# Reading mutations in a minibinder against a peroxiredoxin

The starting design is a 74-residue helical minibinder that rests mainly on its third helix, against a largely loop-built surface of a thioredoxin-dependent peroxiredoxin from Actinomycetes. All structures here are predicted, and every binding outcome is computed from them rather than measured.

Target sequence: MTTRLSPTDLAPEFSLPVAGGGTISSADLSGKRAIVYFYPAASTPGCTTQACDFRDSLASLQGAGFTVVGISPDPVAKLESFVTSEHLTFPLASDEDKSVATAFGAYGEKKLYGKVVTGIIRSTFVIDAEGRIELAQYNVRATGHVAKLRRDLGIDAA

Starting binder sequence: DSAESIFREMSREMQRQLRRFERRRGRRKARRAARRFLRHFNEFRRQYESGQIKLTEDELWSEFDDMLDAFFAD

Computed backbone of the complex, before any changes:
């Protein structure tokens, strides 16, 4: 059983390679509010819908003071292909050993119809400027998630 | 909202993804993927509607999204 995060918890620290080269770390997110989301696999239907919805909302999210980072276990090369094919405009970080997902409680047992498997739990976190969890959502749906997140954060009202 | 409404929306989403998959992989592969997906989807629906599994609406959608990803991947 993985340990899930709650509001006010310190967000786990990380440093991960990103599509396009270089790394992104929890230190890079400090000083701004950040949306960090975990998804199982680049270039699959649900993950593509989610990434494209974040891409389409990116200007609004950034204008409201949020950065966005997507994290999956895909190798950097696969994430680079995903960025190119879907014209994504925010960082996608590679967590191949799933250690960052595990620390966030976003990796564990789930059902893939008829079987218990271990895998990435589709999750979204908002981390405040001081590095504490502001919002933690586990088992999120792919379609409509970003729109709901914007409402939950009050962005559409601003 | 109601289970029927949720599964109707899920069926519409599956059909959208199946059409996209067909354009990329062809009709034969799409028919095969759809038959396999629907067998699992129908069992998933039966288990939920009978109370055998208990999930929030978000968790229900998350399992559905995982099934789509498994059967309609590139």
């Amino acid at each position: 059983m993985t340990t899930r995060l709650s509001p006010t918890d310190l967000a786990p620290e990380f440093s991960l390679p990103v599509a396009g080269g270089g790394t992104i770390s929890s230190a890079d997110l400090s000083g701004k509010r950040a949306i960090v989301y975990f998804y199982p696999a680049a270039s699959t239907p649900g993950c593509t819908t989610q990434a494209c919805d974040f891409r389409d909302s990116l200007a609004s999210l950034q204008g409201a003071g949020f950065t966005v980072v997507g994290i999956s276990p895909d190798p950097v090369a696969k994430l680079e292909s995903f960025v190119t094919s879907e014209h994504l405009t925010f960082p996608l970080a590679s967590d191949e050993d799933k250690s960052v997902a595990t620390a966030f409680g976003a990796y564990g047992e789930k059902k893939l119809y008829g079987k218990v498997v271990t895998g990435i739990i589709r999750s979204t976190f908002v981390i405040d400027a001081e590095g504490r969890i502001e919002l933690a959502q586990y088992n999120v749906r792919a379609t409509g998630h970003v729109a709901k997140l914007r409402r939950d954060l009050g962005i559409d009202a601003a | 909202d109601s289970a029927e409404s949720i599964f109707r929306e899920m069926s519409r989403e599956m059909q959208r993804q199946l059409r996209r998959f067909e354009r990329r992989r062809g009709r034969r592969k799409a028919r095969r993927a759809a038959r396999r997906f629907l067998r699992h989807f129908n069992e998933f629906r039966r288990q939920y509607e009978s109370g055998q599994i208990k999930l929030t609406e978000d968790e229900l959608w998350s399992e559905f999204d995982d099934m789509l990803d498994a059967f309609f991947a590139d």

On the binder's helix 3, D66 forms salt bridges with the target's K110 and R122. Binder D69 also pairs with R122 and hydrogen-bonds to target T44 and the G46 backbone, while binder D65 hydrogen-bonds to the target's A142 backbone. Nearby, binder E59 and S62 lie against target N139, W61 against R141, E63 against K111, and M67 against Y113. The other helices add E9, paired with target R141, Q17 on target P45, and H40 on target Y113.

Each round mutates the binder and compares the result with the parent, the best design so far.

## Round 1

Problem: Assume D to W at position 65 and D to Y at position 66 are introduced. Is binding predicted to drop?

Solution: Yes, it is predicted to drop sharply, and the parent stays. These helix 3 aspartates hold the target's A142 backbone, K110 and R122. With aromatic rings in their place, the binder has no reliable modelled position. Losing negative charge and adding bulk at a basic patch is a plausible cause, though the blame cannot be divided between the mutations.

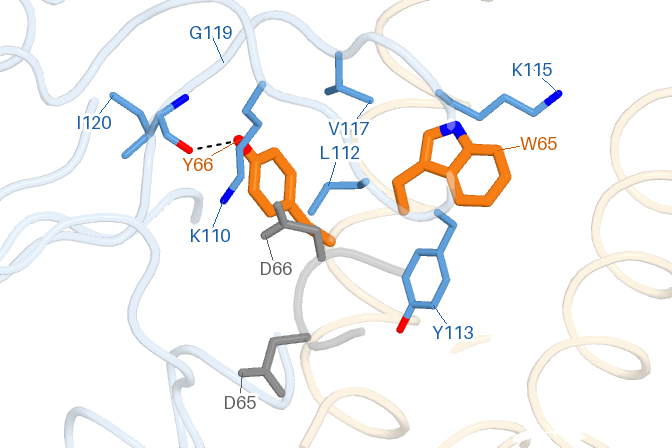
Positions 65 (D to W) and 66 (D to Y), with old side chains in gray, new ones in orange, and target residues including K110, L112 and Y113 in blue. Throughout, dashed lines are the polar contacts of just the one model drawn; the text counts only contacts that most of the models share.

## Round 2

Problem: How would you rate E to D at position 13?

Solution: Neutral for predicted binding, so the parent stays. On helix 1, E13 only grazes target T143, whereas the shorter aspartate hydrogen-bonds to it. The bond may be worth little because water competes well for polar groups at an interface's edge.

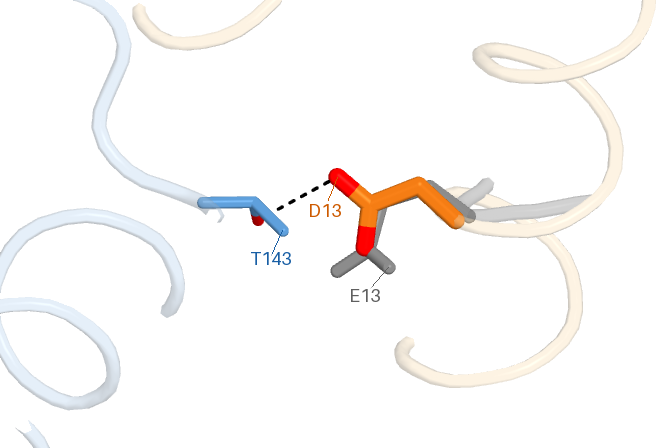
E to D at position 13, with target T143.

## Round 3

Problem: Are Q to R at position 47 and F to H at position 72 expected to increase affinity?

Solution: No, little change is expected, and neither is kept. Position 47, on helix 2, goes from no lasting contact to brushing target G114. In the loop after helix 3, H72 settles on target P45, which F72 only skims. Binder D66 also gains packing on target K110, and the binder's M67 backbone bonds to target Y113. Extra contacts evidently do not guarantee a predicted gain.

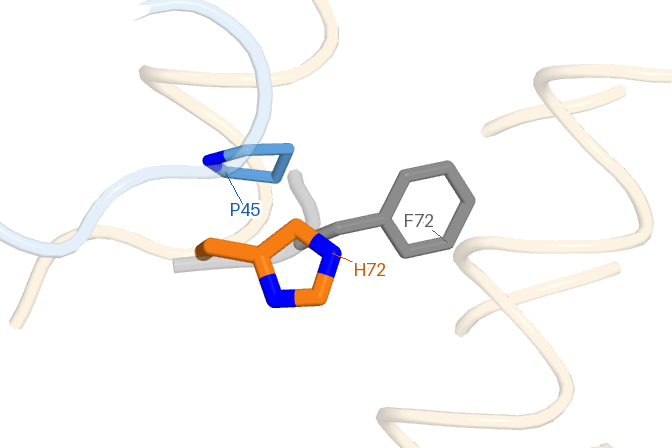
F to H at position 72, with target P45.

## Round 4

Problem: What verdict would you give E to D at position 43?

Solution: Neutral; predicted binding is flat and the parent stays. Neither acid holds a contact with the target from this helix 2 position, and the charge is conserved. Binder M67 loses its packing on target Y113, at no apparent cost.

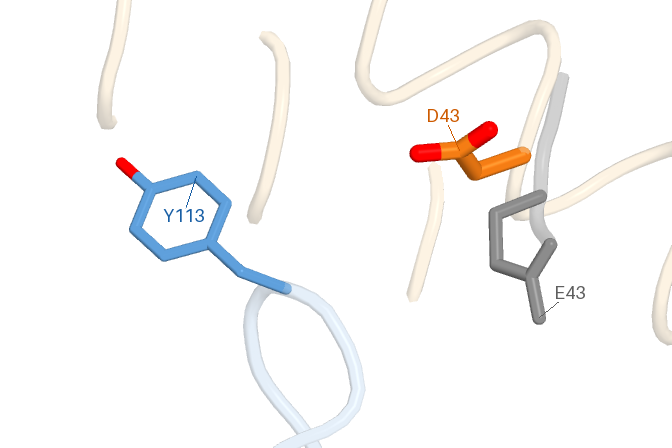
E to D at position 43, with target Y113.

## Round 5

Problem: How would you characterise D to E at position 69 together with D to G at position 74?

Solution: Predicted binding is impaired, and both are discarded. E69 keeps the aspartate's contacts with target T44, G46 and R122 and adds a hydrogen bond to the C47 backbone, while binder D66 gains packing on target K110. At the binder's tail, glycine gives up a faint touch on target S43. The contacts do not explain the loss; a strained fit for the longer acid or a floppier tail might.

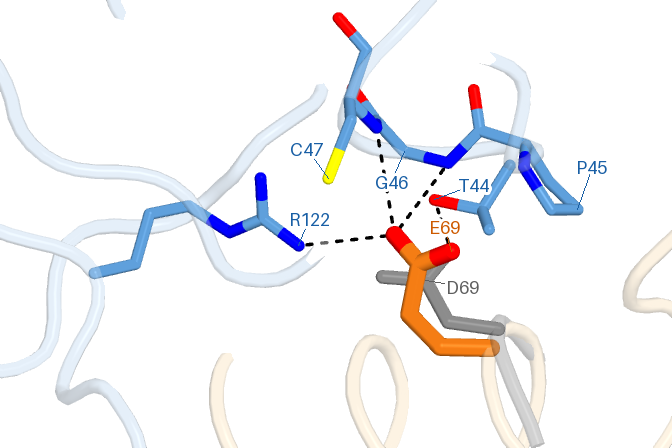
D to E at position 69, with target T44, G46, C47 and R122.

## Round 6

Problem: What is the net effect of Q to W at position 17 and A to V at position 70?

Solution: A net gain in predicted binding, and this design becomes the parent. From helix 1, Q17 reaches target P45, while the broad tryptophan ring covers both P45 and T48. On helix 3, valine meets target L112, where alanine has no lasting contact. Binder L68 and F72 also close onto P45, and the salt bridge to target R141 passes from binder E9 to D58. Burying more nonpolar surface probably helps, although neither mutation is tested alone.

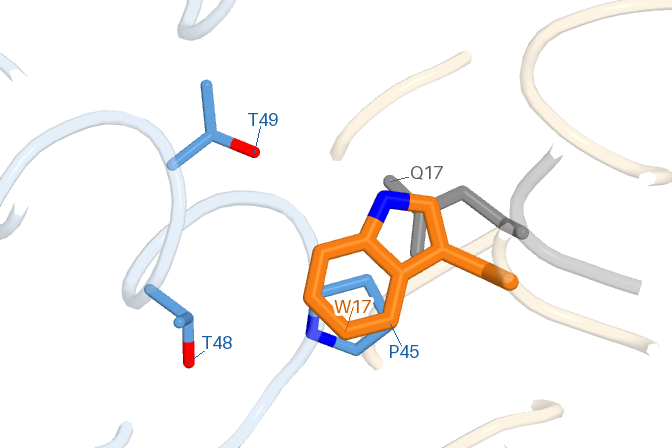
Q to W at position 17, with target P45, T48 and T49.

## Round 7

Problem: Assume F to A at position 71 is introduced. Is binding predicted to drop?

Solution: No, it is predicted to rise, and A71 is carried forward. At the end of helix 3, F71 leans on target Y113, which alanine hardly reaches. With the ring gone, the binder's M67 backbone hydrogen-bonds to Y113 and binder D66 packs against target K110. Target R141 switches back from binder D58 to E9. The smaller residue may let the helix seat better against the Y113 loop.

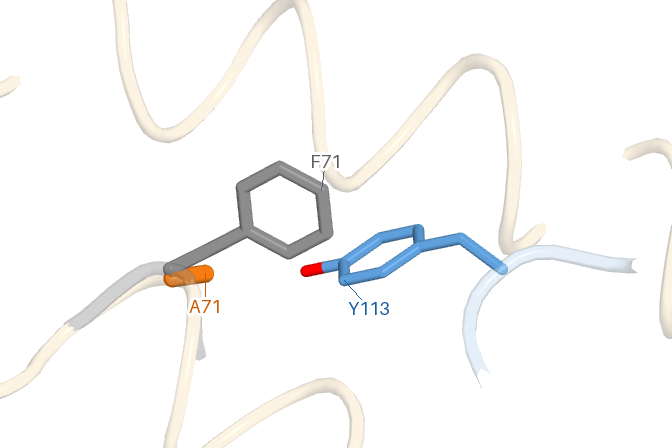
F to A at position 71, with target Y113.

## Round 8

Problem: How would you rate H to G at position 40 together with E to R at position 63?

Solution: Most likely beneficial, by prediction, and both enter the parent. On helix 2, glycine all but gives up the histidine's contact with target Y113. On helix 3, R63 lies against target K111 as E63 does, but now puts like charges close together. Binder D58 takes over target R141 from E9, and binder S62 loses its packing on target N139. These contacts offer no clear explanation. Extra room around Y113 may outweigh the repulsion, but the two effects are not separated.

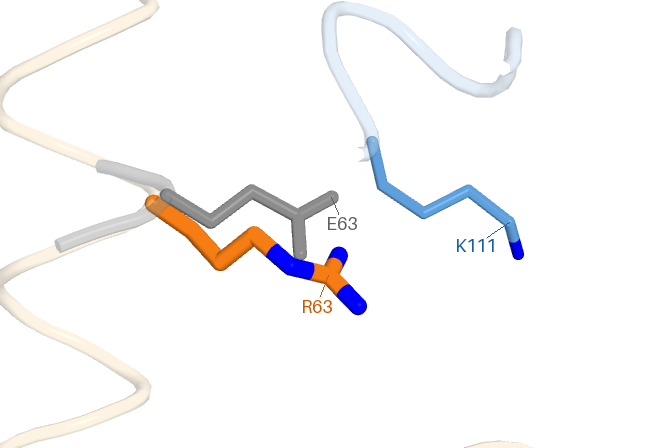
E to R at position 63, with target K111.

## Round 9

Problem: Is A to Y at position 71 expected to increase affinity?

Solution: No, a decrease is expected, so A71 stays. Tyrosine restores direct packing on target Y113, and binder D65 gains a bond to the target's T143 backbone. However, the bond from binder M67 to Y113 and the packing of binder D66 on target K110 both vanish. Phenylalanine and tyrosine each fare worse than alanine here, suggesting that a ring hinders the fit of the surrounding helix.

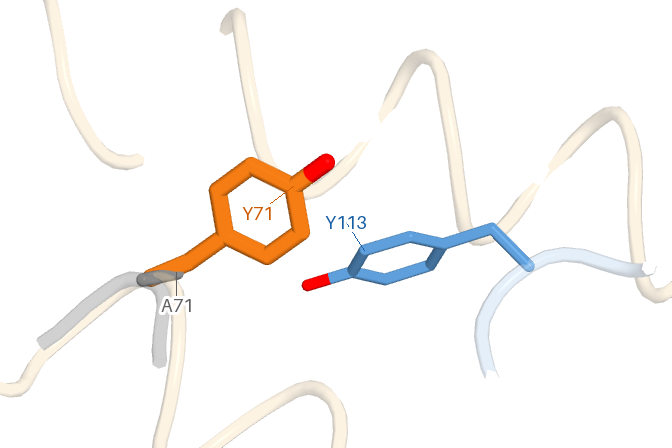
A to Y at position 71, with target Y113.

## Round 10

Problem: What verdict would you give R to K at position 36, Y to F at position 48 and Q to E at position 52?

Solution: Neutral; modelled binding holds level, and none is kept. On helix 2, either basic residue at 36 only grazes target Y113. Position 48 on that helix and position 52 in the following loop have no lasting target contact before or after, so there is probably little to gain or lose.

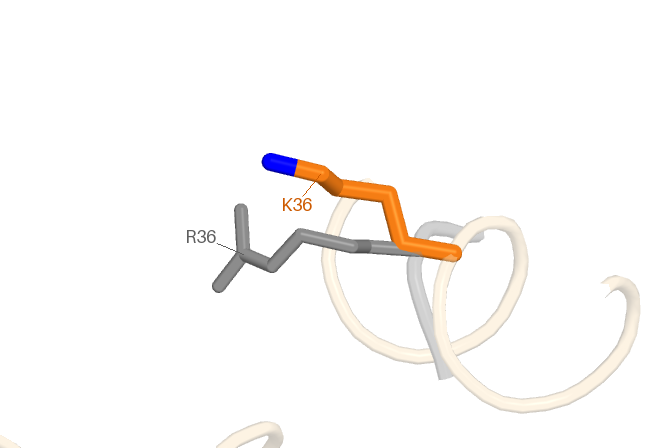
R to K at position 36, with no target residue near enough to draw.

## Round 11

Problem: How would you characterise D to F at position 65?

Solution: Predicted binding is impaired, and D65 stays. Phenylalanine spreads across target P45, G46, A142 and T143, but cannot make the aspartate's hydrogen bond to the A142 backbone. This single mutation suggests that a polar partner for that backbone is worth more than broader packing. It is also consistent with round 1, where position 65 likewise carries a ring.

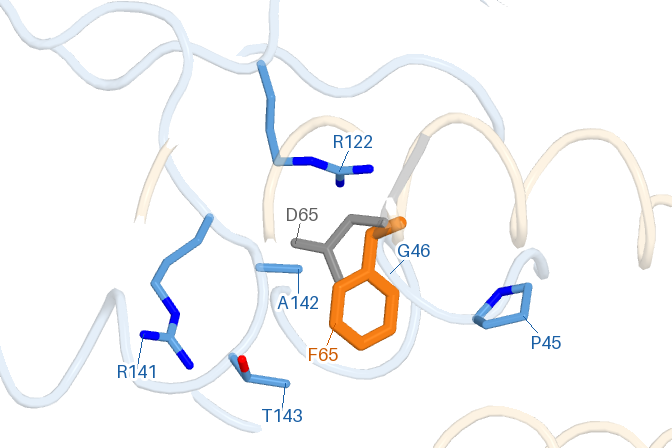
D to F at position 65, with target P45, G46, A142 and T143.

## Round 12

Problem: What is the net effect of Q to L at position 15 and R to K at position 36?

Solution: No net effect is predicted, and the parent stays. Neither glutamine nor leucine engages the target from position 15 on helix 1, and K36, like R36, scarcely meets target Y113. Added nonpolar surface presumably does little when it has no partner.

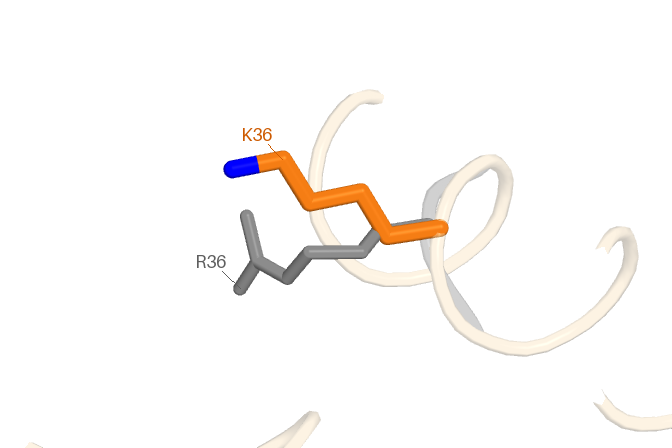
R to K at position 36, with the target too distant to be drawn.

## Round 13

Problem: Assume D to N at position 58 is introduced. Is binding predicted to drop?

Solution: No, it is predicted to stay level, and D58 remains. This helix 3 aspartate packs and forms a salt bridge with target R141, whereas the uncharged asparagine only brushes R141 and N139. The bridge appears dispensable, which fits the way R141 changes partners in earlier rounds.

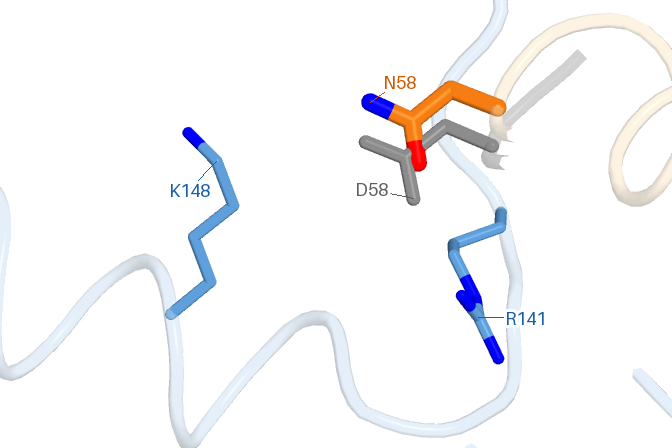
D to N at position 58, with target R141 and K148.

## Round 14

Problem: How would you rate W to H at position 17, M to I at position 67 and V to W at position 70?

Solution: Harmful, with a large predicted loss, so the parent stays. The smaller H17 keeps target P45 but lets go of T48. I67 packs against target L112 and Y113 but lacks the backbone bond that M67 makes to Y113. W70 meets L112 and Y113, as V70 does in the parent, with far more bulk. Binder E43 picks up Y113, while binder D66 loses its salt bridge to target R122. Crowding may displace helix 3, but no single mutation can be blamed.

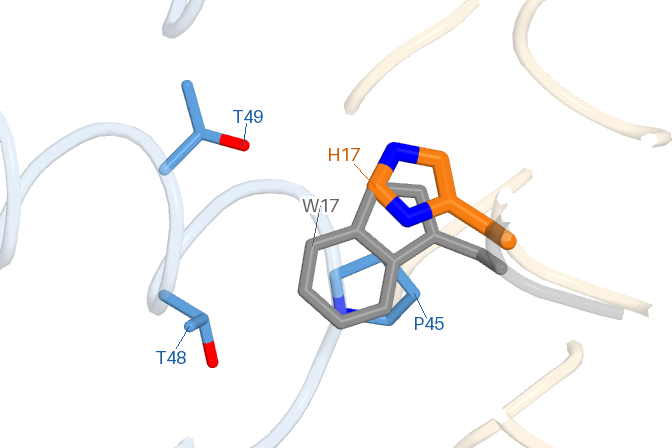
W to H at position 17, with target P45, T48 and T49.

## Round 15

Problem: Are S to L at position 11, R to K at position 36 and A to P at position 73 expected to increase affinity?

Solution: Yes, an increase is expected, and all three enter the parent. Their own contacts are unchanged: position 11 on helix 1 stays clear of the target, 36 grazes target Y113, and 73 in the tail grazes target T44. What is new is binder D74 resting on target S43 and K78. Proline may stiffen the tail into that position, or leucine may steady helix 1. K36 seems a less likely cause, since it also appears in two neutral rounds.

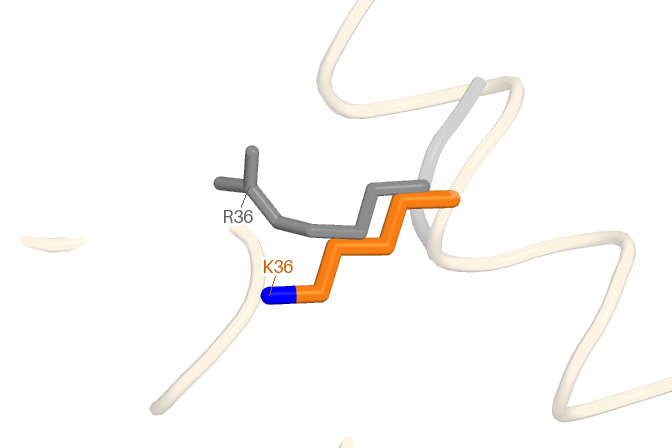
R to K at position 36, with no target residue within drawing range.

## Round 16

Problem: What verdict would you give W to N at position 17, D to W at position 66 and D to N at position 69?

Solution: Strongly unfavourable; predicted binding falls steeply, and the parent stays. In the parent, W17 covers target P45 and T48, D66 pairs with K110 and R122, and D69 ties R122 to T44 and G46. The variant has no dependable modelled placement, so its contacts cannot be read. Stripping R122 of its acidic partners while shrinking the cover on P45 probably removes too much at once.

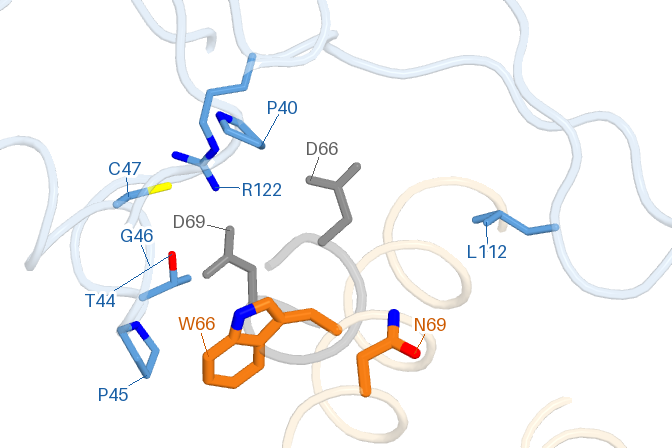
D to W at position 66 and D to N at position 69, with target T44, G46, L112 and R122.

## What this target wants

The best design comes from round 15 and also carries the mutations of rounds 6, 7 and 8. It is predicted to bind far better than the starting design, with a confidently modelled interface.

Final binder sequence: DSAESIFREMLREMQRWLRRFERRRGRRKARRAARKFLRGFNEFRRQYESGQIKLTEDELWSRFDDMLDVAFPD

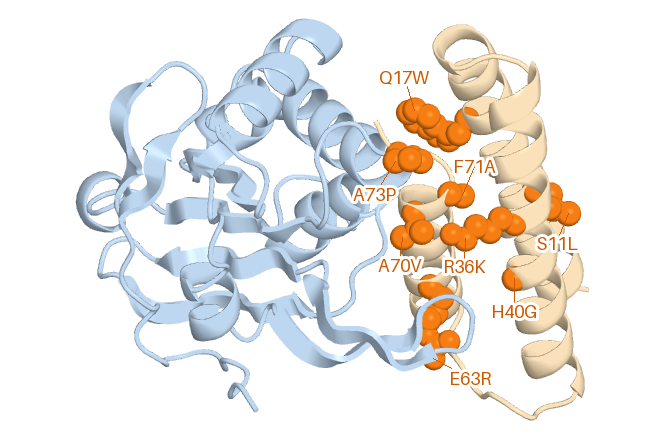
The whole final complex, with the target in pale blue, the binder in pale orange, and side chains that differ from the start as orange spheres.

The predictions favor a core of aspartates on binder helix 3: D65 for the target's A142 backbone, D66 for K110 and R122, and D69 for T44, G46 and R122. Every variant that alters one of them fares worse, although only position 65 is tested alone.

Around that core, they favor nonpolar cover. Binder W17 spans target P45 and T48, with L68 and F72 also on P45. Binder M67 and a compact V70 meet the target's L112 and Y113 loop, and position 71 does best when small. G40 and R63 are favored as a pair, as are L11, K36 and P73 as a group. At the rim, binder R20 pairs with target E86, D74 rests on S43 and K78, and D58 makes an apparently optional salt bridge with R141.

The predictions argue against aromatic rings at binder positions 65 and 71 and, less directly, against bulk at 66 or 70 and a smaller residue at 17. Above all, they favor side chains that preserve the fit of helix 3 over those that merely touch more of the target.